The target was a CYTH domain-containing protein from Eubacteriales.

Target sequence: MDKTMEKEYKWRADEKLLGQALLWASSRIGSQSRTINMESSYFDTADGLLKEHQAALRLRRENDRSVCCMKLRNTDTPDGMRAHEEYQCEAVSLLDGLRRLPELGAPNDLCERALAADLQEICTVSFRRCAVLLQEGDTVCEMALDEGELRHNGKSAPLCEIELEYVAGSEDTFHALAAELAQQLDLVVEPTSKLARAMAL

Starting minibinder sequence: MSLLEQLVQQMVKLMMEYLEKYELSFEQVIELVEKINEIYMDAKANEPNLEELYGMYIDEFIEVLDEKVEENKQ

Predicted starting complex, target first:
């Protein structure tokens, strides 16, 4: 299976900016929105096996679903655009997920090493996501409006972010939509992942 | 721009004005967007009469906006 390259923009937000972004998206006829409660645990070994391979391993509860996800090869640009490989499956446990991810194309050697290792929960991230599917011509994007909390070592910090993810169609249109959103709301790039921000607490 | 599109744009503009003027929570904004969608669907079903009904839909939305502002005073 060819890996999926996920492409997105991410910006810092506060509650007012989340509302303004939702209004911007809602002014577009044909937008569809939904709310998802996300409760995520991230895992690694004490010596950072996954971090060493530029990987993030997560078990997330999305409303009633439990999803195991591995993200790899994150690349950033000065304009805040991010690209990464993402593999995910429904899984009842982290170990269940690790056994199934290679079937979807995740690196078998890394997954087997993780299965054999002493994986520990290293942080948690809990948030409510309002997700809005946007369509412009043949181009489809998903905006994510996230509000919640990062937790690590007994410390916590608020999480408030806007993301726009490429789904299908013209990449030029996707980039133009992101630029329009960022300009209209005067958005500031968030270059750091939820995992990295939690770990820095 | 169709009259349906104009109705949606005007409701969004009203929400932007209210968000600038009042401290609306993100949850309240989500609820208001749901109301916009409800009004849109009703207006679409009544599209042949929309020119006649347009003001009623705007007044209905303003009432809902004012209700959300009042919720924050409690």
């Amino acid at each position: 299976m060819d890996k999926t390259m996920e492409k997105e923009y991410k910006w810092r937000a506060d509650e007012k900016l989340l509302g303004q972004a939702l209004l911007w998206a809602s002014s577009r006829i044909g937008s569809q929105s939904r709310t998802i409660n996300m409760e995520s645990s991230y895992f690694d070994t004490a010596d950072g096996l996954l971090k060493e391979h530029q990987a993030a391993l997560r078990l997330r509860r999305e409303n009633d679903r439990s999803v195991c996800c591995m993200k790899l090869r994150n690349t950033d640009t000065p304009d805040g655009m991010r690209a990464h490989e993402e593999y995910q499956c429904e899984a009842v446990s982290l170990l269940d997920g690790l056994r199934r991810l290679p079937e979807l194309g995740a690196p078998n050697d890394l997954c087997e090493r993780a299965l054999a290792a002493d994986l520990q929960e290293i942080c948690t991230v809990s948030f409510r996501r309002c997700a809005v599917l946007l369509q412009e011509g043949d181009t489809v994007c998903e905006m994510a409006l996230d509000e919640g909390e990062l937790r690590h070592n007994g410390k916590s910090a608020p999480l408030c972010e806007i993301e726009l993810e490429y789904v299908a169609g013209s990449e030029d249109t996707f980039h133009a939509l992101a630029a329009e959103l960022a300009q209209q709301l005067d958005l500031v790039v968030e270059p750091t992942s939820k995992l990295a921000r939690a770990m820095a607490l | 721009m169709s009259l349906l599109e104009q109705l949606v744009q005007q409701m969004v503009k009203l929400m932007m004005e209210y968000l600038e003027k009042y401290e609306l929570s993100f949850e309240q904004v989500i609820e208001l967007v749901e109301k916009i969608n409800e009004i849109y669907m009703d207006a679409k079903a009544n599209e042949p009469n929309l020119e006649e009904l347009y003001g009623m839909y705007i007044d209905e939305f303003i009432e809902v906006l004012d209700e959300k502002v009042e919720e924050n005073k409690q």

All structures and binding changes described here were predicted by computer, and none was measured in the laboratory.

## Mutant 1: Glu27→Phe

The swap Glu27→Phe, in the binder's second helix, left predicted binding essentially unchanged from the starting design. Glutamate had formed a salt bridge with Arg128, on a target strand, whereas phenylalanine lay against the same arginine. The new packing may have offset the lost charge pair, but it brought no advantage, and Glu27 stayed.

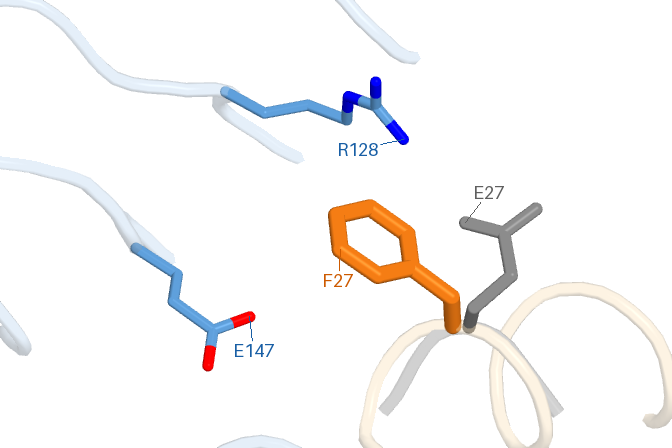
Glu27→Phe beside target Arg128 and Glu147, with the old side chain in gray, the new one in orange and target residues in blue. Throughout, dashed lines are the polar contacts of just the one model drawn; only those that persist from model to model count as bonds in the text.

## Mutant 2: Glu20→Asp

In the binder's first helix, Glu20→Asp was predicted to be harmless. Aspartate, one methylene shorter, kept the salt bridge to target Lys16 but lost the hydrogen bond to target Gln20. That bond apparently mattered little while the charge pair remained. The swap was not adopted.

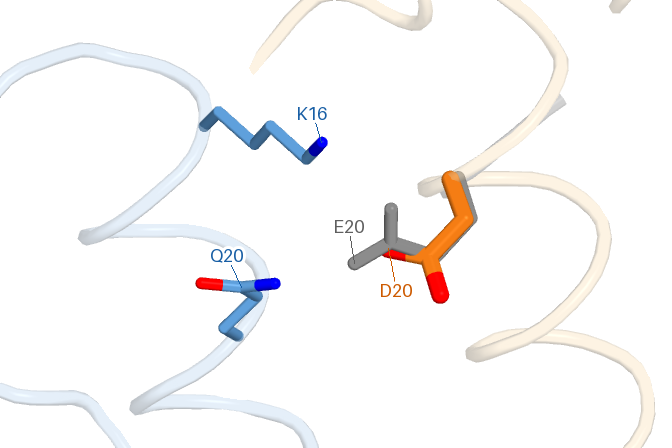
Glu20→Asp with target Lys16 and Gln20.

## Mutant 3: Ile30→Trp

Ile30→Trp was predicted to weaken binding and was set aside. From the second helix, isoleucine had rested against target Leu22 and Cys130, where a helix and a strand lie together. The mutant could not be placed reliably on the target, so its contacts were unknown. The large indole ring may have needed more room than this site offered.

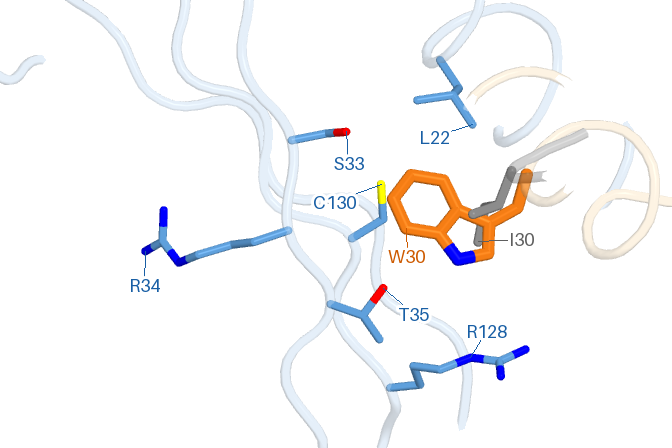
Ile30→Trp among target residues including Leu22, Arg128 and Cys130.

## Mutant 4: Ile30→Asp

At the same position, Ile30→Asp was predicted to destabilize the complex. The binder took up a different pose, in which aspartate lacked isoleucine's contacts with target Leu22 and Cys130 and sat near another negative charge, target Glu142. Together with the tryptophan mutant, this suggested a need for a nonpolar side chain of moderate size. Ile30 was retained.

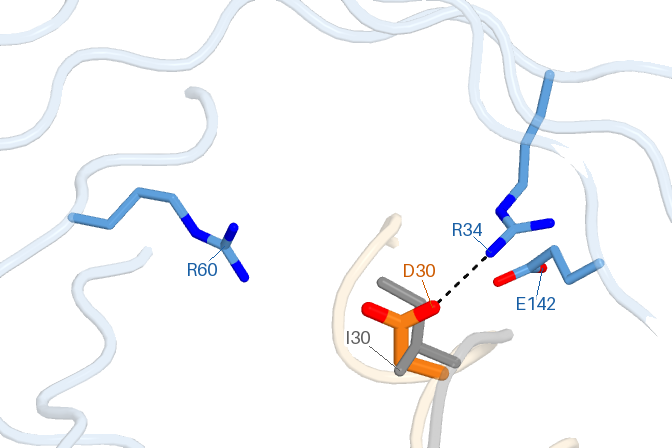
Ile30→Asp with target Arg34, Arg60 and Glu142, the old binder superimposed on the new pose.

## Mutant 5: Met15→Tyr

Predicted binding was greatly reduced by Met15→Tyr, in the first helix. Methionine had leaned on Leu23 of the target helix, but with tyrosine no dependable arrangement of the complex emerged. A plausible reading was that a flexible chain could adapt to a narrow gap where a rigid ring could not. The starting sequence remained the best design so far.

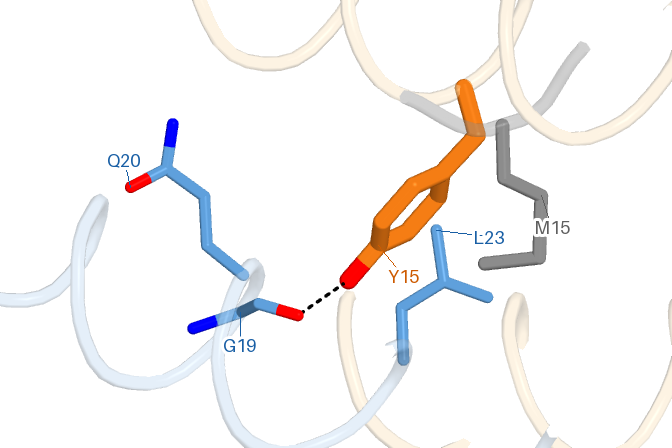
Met15→Tyr with target Gly19, Gln20 and Leu23.

## Mutant 6: Glu27→Ser

Glu27→Ser was predicted to strengthen binding. A hydrogen bond to target Arg128 replaced the salt bridge, and the neighboring binder residue Phe26 gained a contact with target Glu147. Since glutamate and phenylalanine had performed alike here, charge seemed unnecessary, and the smaller serine may have let its neighbor settle while still engaging the arginine. This mutant became the best design so far, and its swap was carried forward.

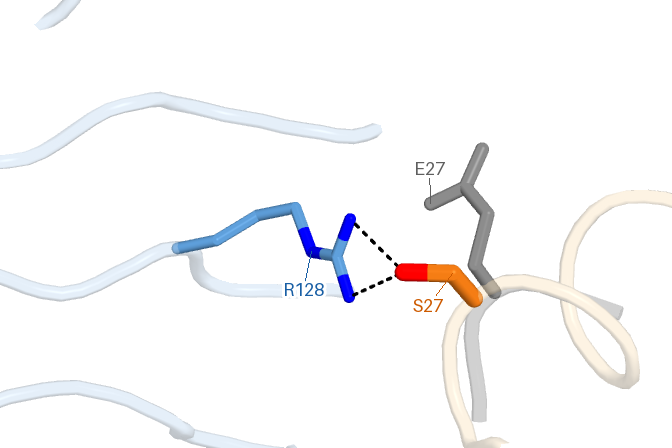
Glu27→Ser beside target Arg128.

## Mutant 7: Ser25→Asp

Added to the best design so far, Ser25→Asp was predicted to be harmful and was dropped. This residue, in the loop before the binder's second helix, only grazed target Glu15 in either form. However, binder Phe26 lost its backbone hydrogen bond to that glutamate, and binder Glu5 lost contact with target Ile29. Repulsion between the aspartate and target Glu15 may have nudged the binder out of position.

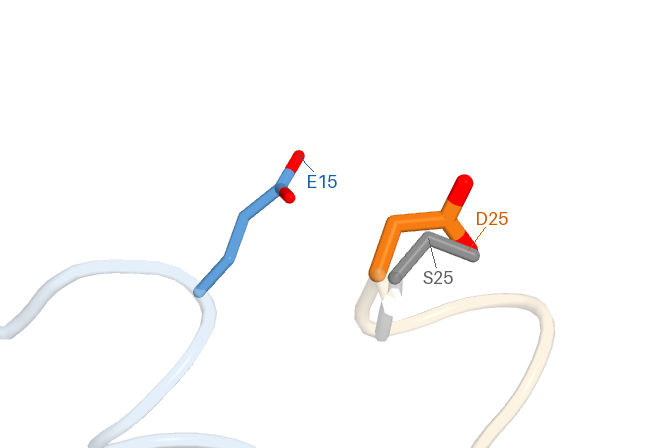
Ser25→Asp beside target Glu15.

## Mutant 8: Val29→Met

The second-helix swap Val29→Met reduced predicted binding. In the best design so far, valine sat against target Gly19, and methionine reached both that glycine and target Leu23. An added contact therefore did not ensure a better fit. Glycine lets helices approach closely, and the longer side chain may have hindered that approach. Val29 was kept.

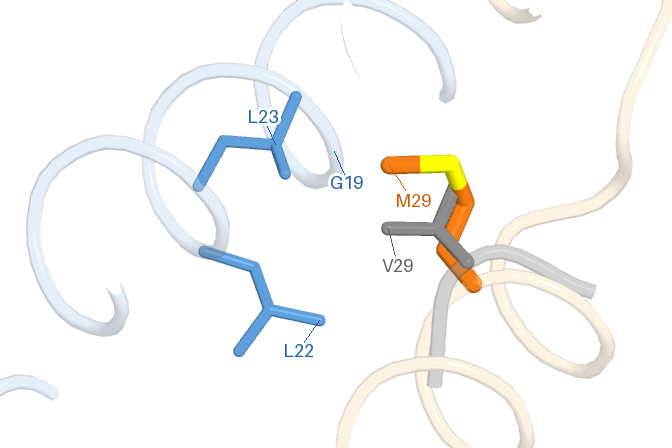
Val29→Met with target Gly19, Leu22 and Leu23.

## Mutant 9: Leu19→Val

Leu19→Val, in the first helix, was predicted to destabilize the complex and was not retained. Leucine had covered target Gly19 and Gln20, whereas valine met target Leu23. Nearby, binder Val29 shifted from target Gly19 to Leu22 and Leu23, and binder Phe26 lost contact with target Cys130. Valine branches next to the backbone, a shape that suits helices less well and may have disturbed the surrounding packing.

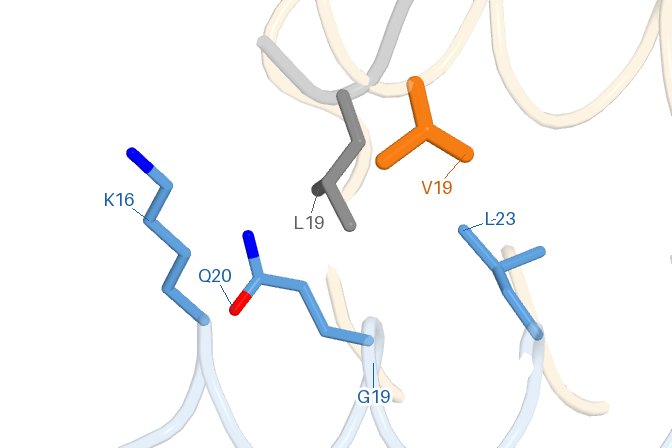
Leu19→Val with target Lys16, Gly19, Gln20 and Leu23.

## Mutant 10: Val33→Ile

Val33→Ile, in the second helix, was predicted to weaken binding. Both side chains touched target Leu22 and Ser26, but contacts along the first helix changed. Binder Glu5 parted from target Ile29, and binder Gln9 lost its hydrogen bond to the backbone of target Ser27. Binder Leu19 traded target Gly19 for Leu23, while binder Glu20 gained a hydrogen bond to target Gln20. One extra carbon was apparently enough to shift the neighboring helix, and Val33 stayed.

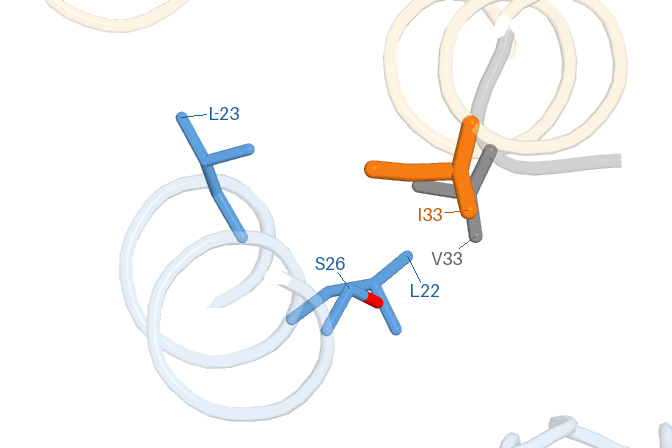
Val33→Ile with target Leu22, Leu23 and Ser26.

## Mutant 11: Met15→Ala

With Met15→Ala, predicted binding was greatly improved. Alanine still touched target Leu23, as methionine had. Binder Met16 now also reached target Gln20, and binder Val29 added contacts with target Leu22 and Leu23, although binder Phe26 no longer met target Glu147.

The order at position 15 ran from alanine through methionine to tyrosine, worsening as size increased. A lone methyl group probably allowed the helices to fit together more snugly. The mutant, carrying Met15→Ala/Glu27→Ser, became the best design so far.

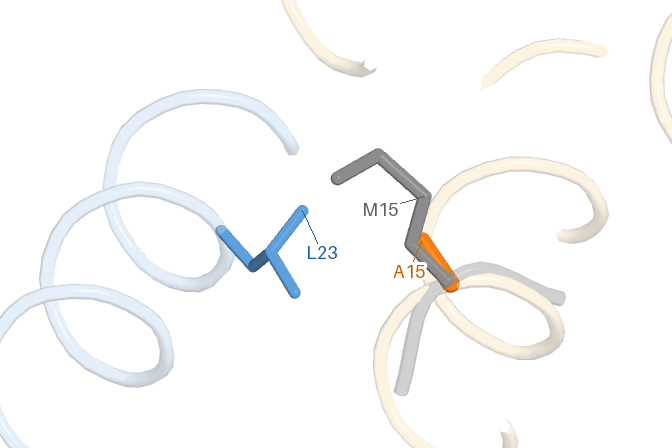
Met15→Ala beside target Leu23.

## Mutant 12: Tyr40→Phe

Tyr40→Phe was predicted to be harmless to the best design so far. Either ring, projecting from the second helix, lay against Ile29 in a target loop. The contact thus seemed to rely on the ring, with little help from the hydroxyl group. As nothing was gained, tyrosine was kept.

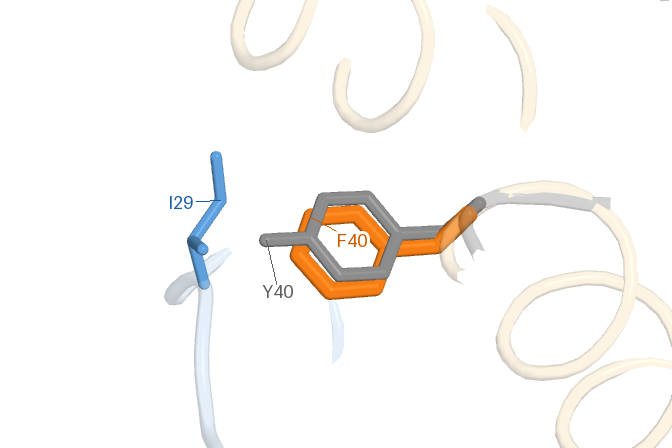
Tyr40→Phe beside target Ile29.

## Mutant 13: Met16→Glu

Predicted binding was about the same after Met16→Glu, in the first helix. Methionine had contacted target Gln20 and Leu23, and glutamate kept only the leucine contact. Its methylene groups may have supplied enough nonpolar surface while the charged tip stayed in water. The swap was not carried forward.

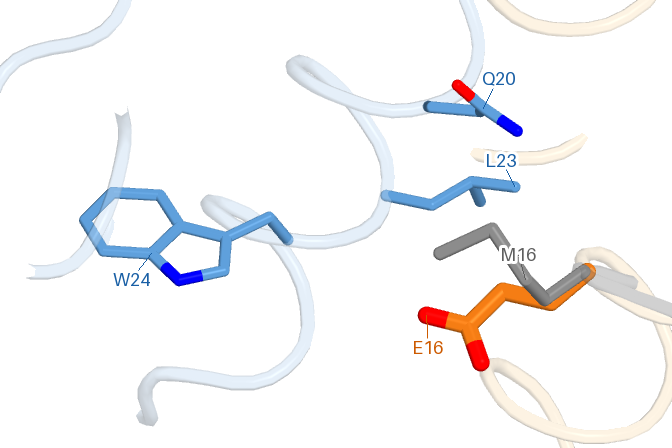
Met16→Glu with target Gln20, Leu23 and Trp24.

## Mutant 14: Gln9→Asn

The first-helix swap Gln9→Asn was predicted to be neither helpful nor harmful. Glutamine had formed a hydrogen bond with the backbone of target Ser27, a residue that the shorter asparagine scarcely reached. The bond seemed to contribute little, as is common when water can take the place of a polar partner. Gln9 remained.

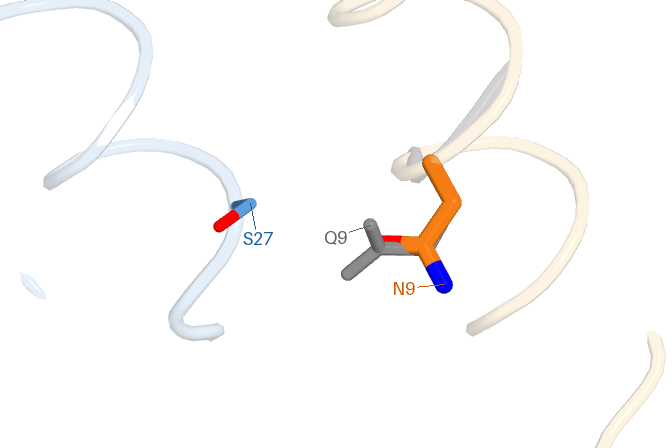
Gln9→Asn beside target Ser27.

## Mutant 15: Leu19→Ala

Leu19→Ala left predicted binding roughly unchanged and was not adopted. Alanine gave up leucine's packing against target Gly19 and Gln20 and made no consistent contact of its own. Binder Met16 also lost target Gln20, and binder Val29 lost target Leu22. Leucine's contacts therefore looked dispensable, which pointed to shape as the earlier difficulty with valine. The comparison was imperfect, however, because valine had been tested before Met15→Ala was introduced.

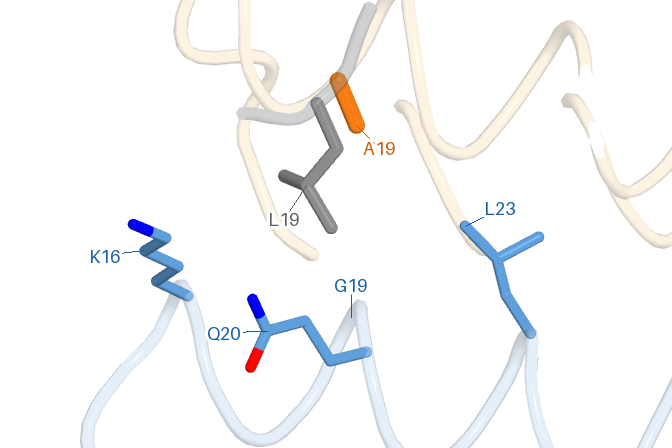
Leu19→Ala with target Lys16, Gly19, Gln20 and Leu23.

## Mutant 16: Phe26→Asn

Phe26→Asn, at the start of the second helix, was predicted to destabilize the complex severely and was rejected. Phenylalanine had nestled among target Glu15, Leu18, Gly19, Leu22, Cys130 and Leu145. Asparagine kept the backbone hydrogen bond to target Glu15 and added a hydrogen bond to target Glu147, but its packing extended only to Glu15 and Leu18. Binder Ser27 also lost its bond to target Arg128, while binder Met16 picked up target Trp24. The new contacts apparently could not replace a ring buried in a largely nonpolar pocket.

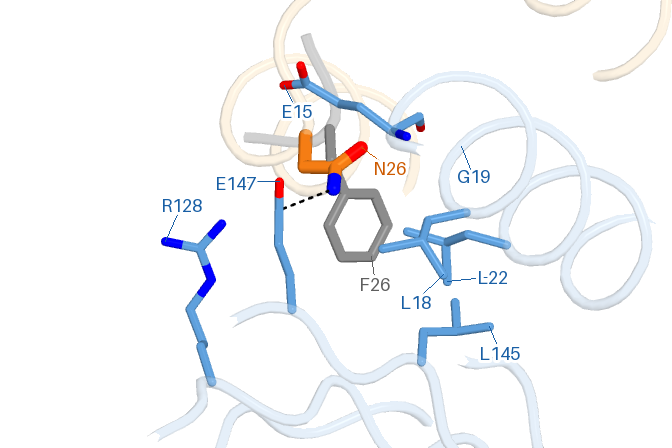
Phe26→Asn among target residues including Glu15, Leu18, Leu22, Leu145 and Glu147.

## The final design

The best design overall carried Met15→Ala/Glu27→Ser. Its predicted binding was greatly improved over the start, and its interface was modelled with confidence.

Final sequence: MSLLEQLVQQMVKLAMEYLEKYELSFSQVIELVEKINEIYMDAKANEPNLEELYGMYIDEFIEVLDEKVEENKQ

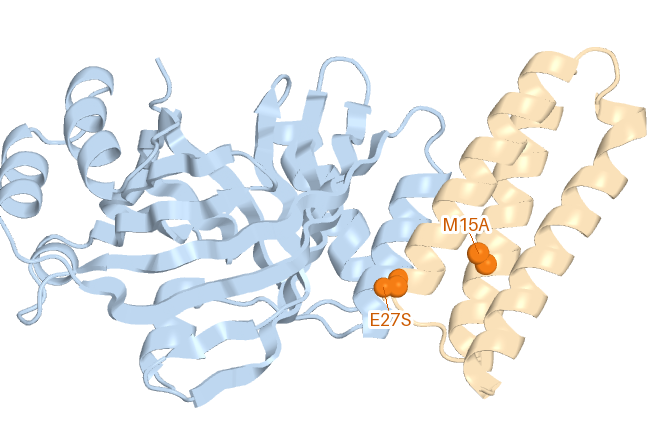
The final complex, with the target in pale blue, the binder in pale orange and the changed binder side chains, Ala15 and Ser27, as orange spheres.

The predictions favored a binder with two helices fitted closely against the target helix bearing Gly19, Leu22 and Leu23. Binder Phe26 appeared to anchor the interface, placing a large nonpolar ring between that helix and the target strands. Beside it, the preferred binder residues were the compact, nonpolar Val29, Ile30 and Val33. Binder position 15 did best with a very small side chain facing target Leu23, and position 27 with a small polar one bonded to target Arg128.

Other binder positions were more forgiving, accepting asparagine at 9, glutamate at 16, alanine at 19, aspartate at 20 and phenylalanine at 40. The predictions argued against added bulk at 15, 29, 30 and 33, aspartate at 25 or 30, valine at 19, and exchanging the ring at 26 for a small polar group.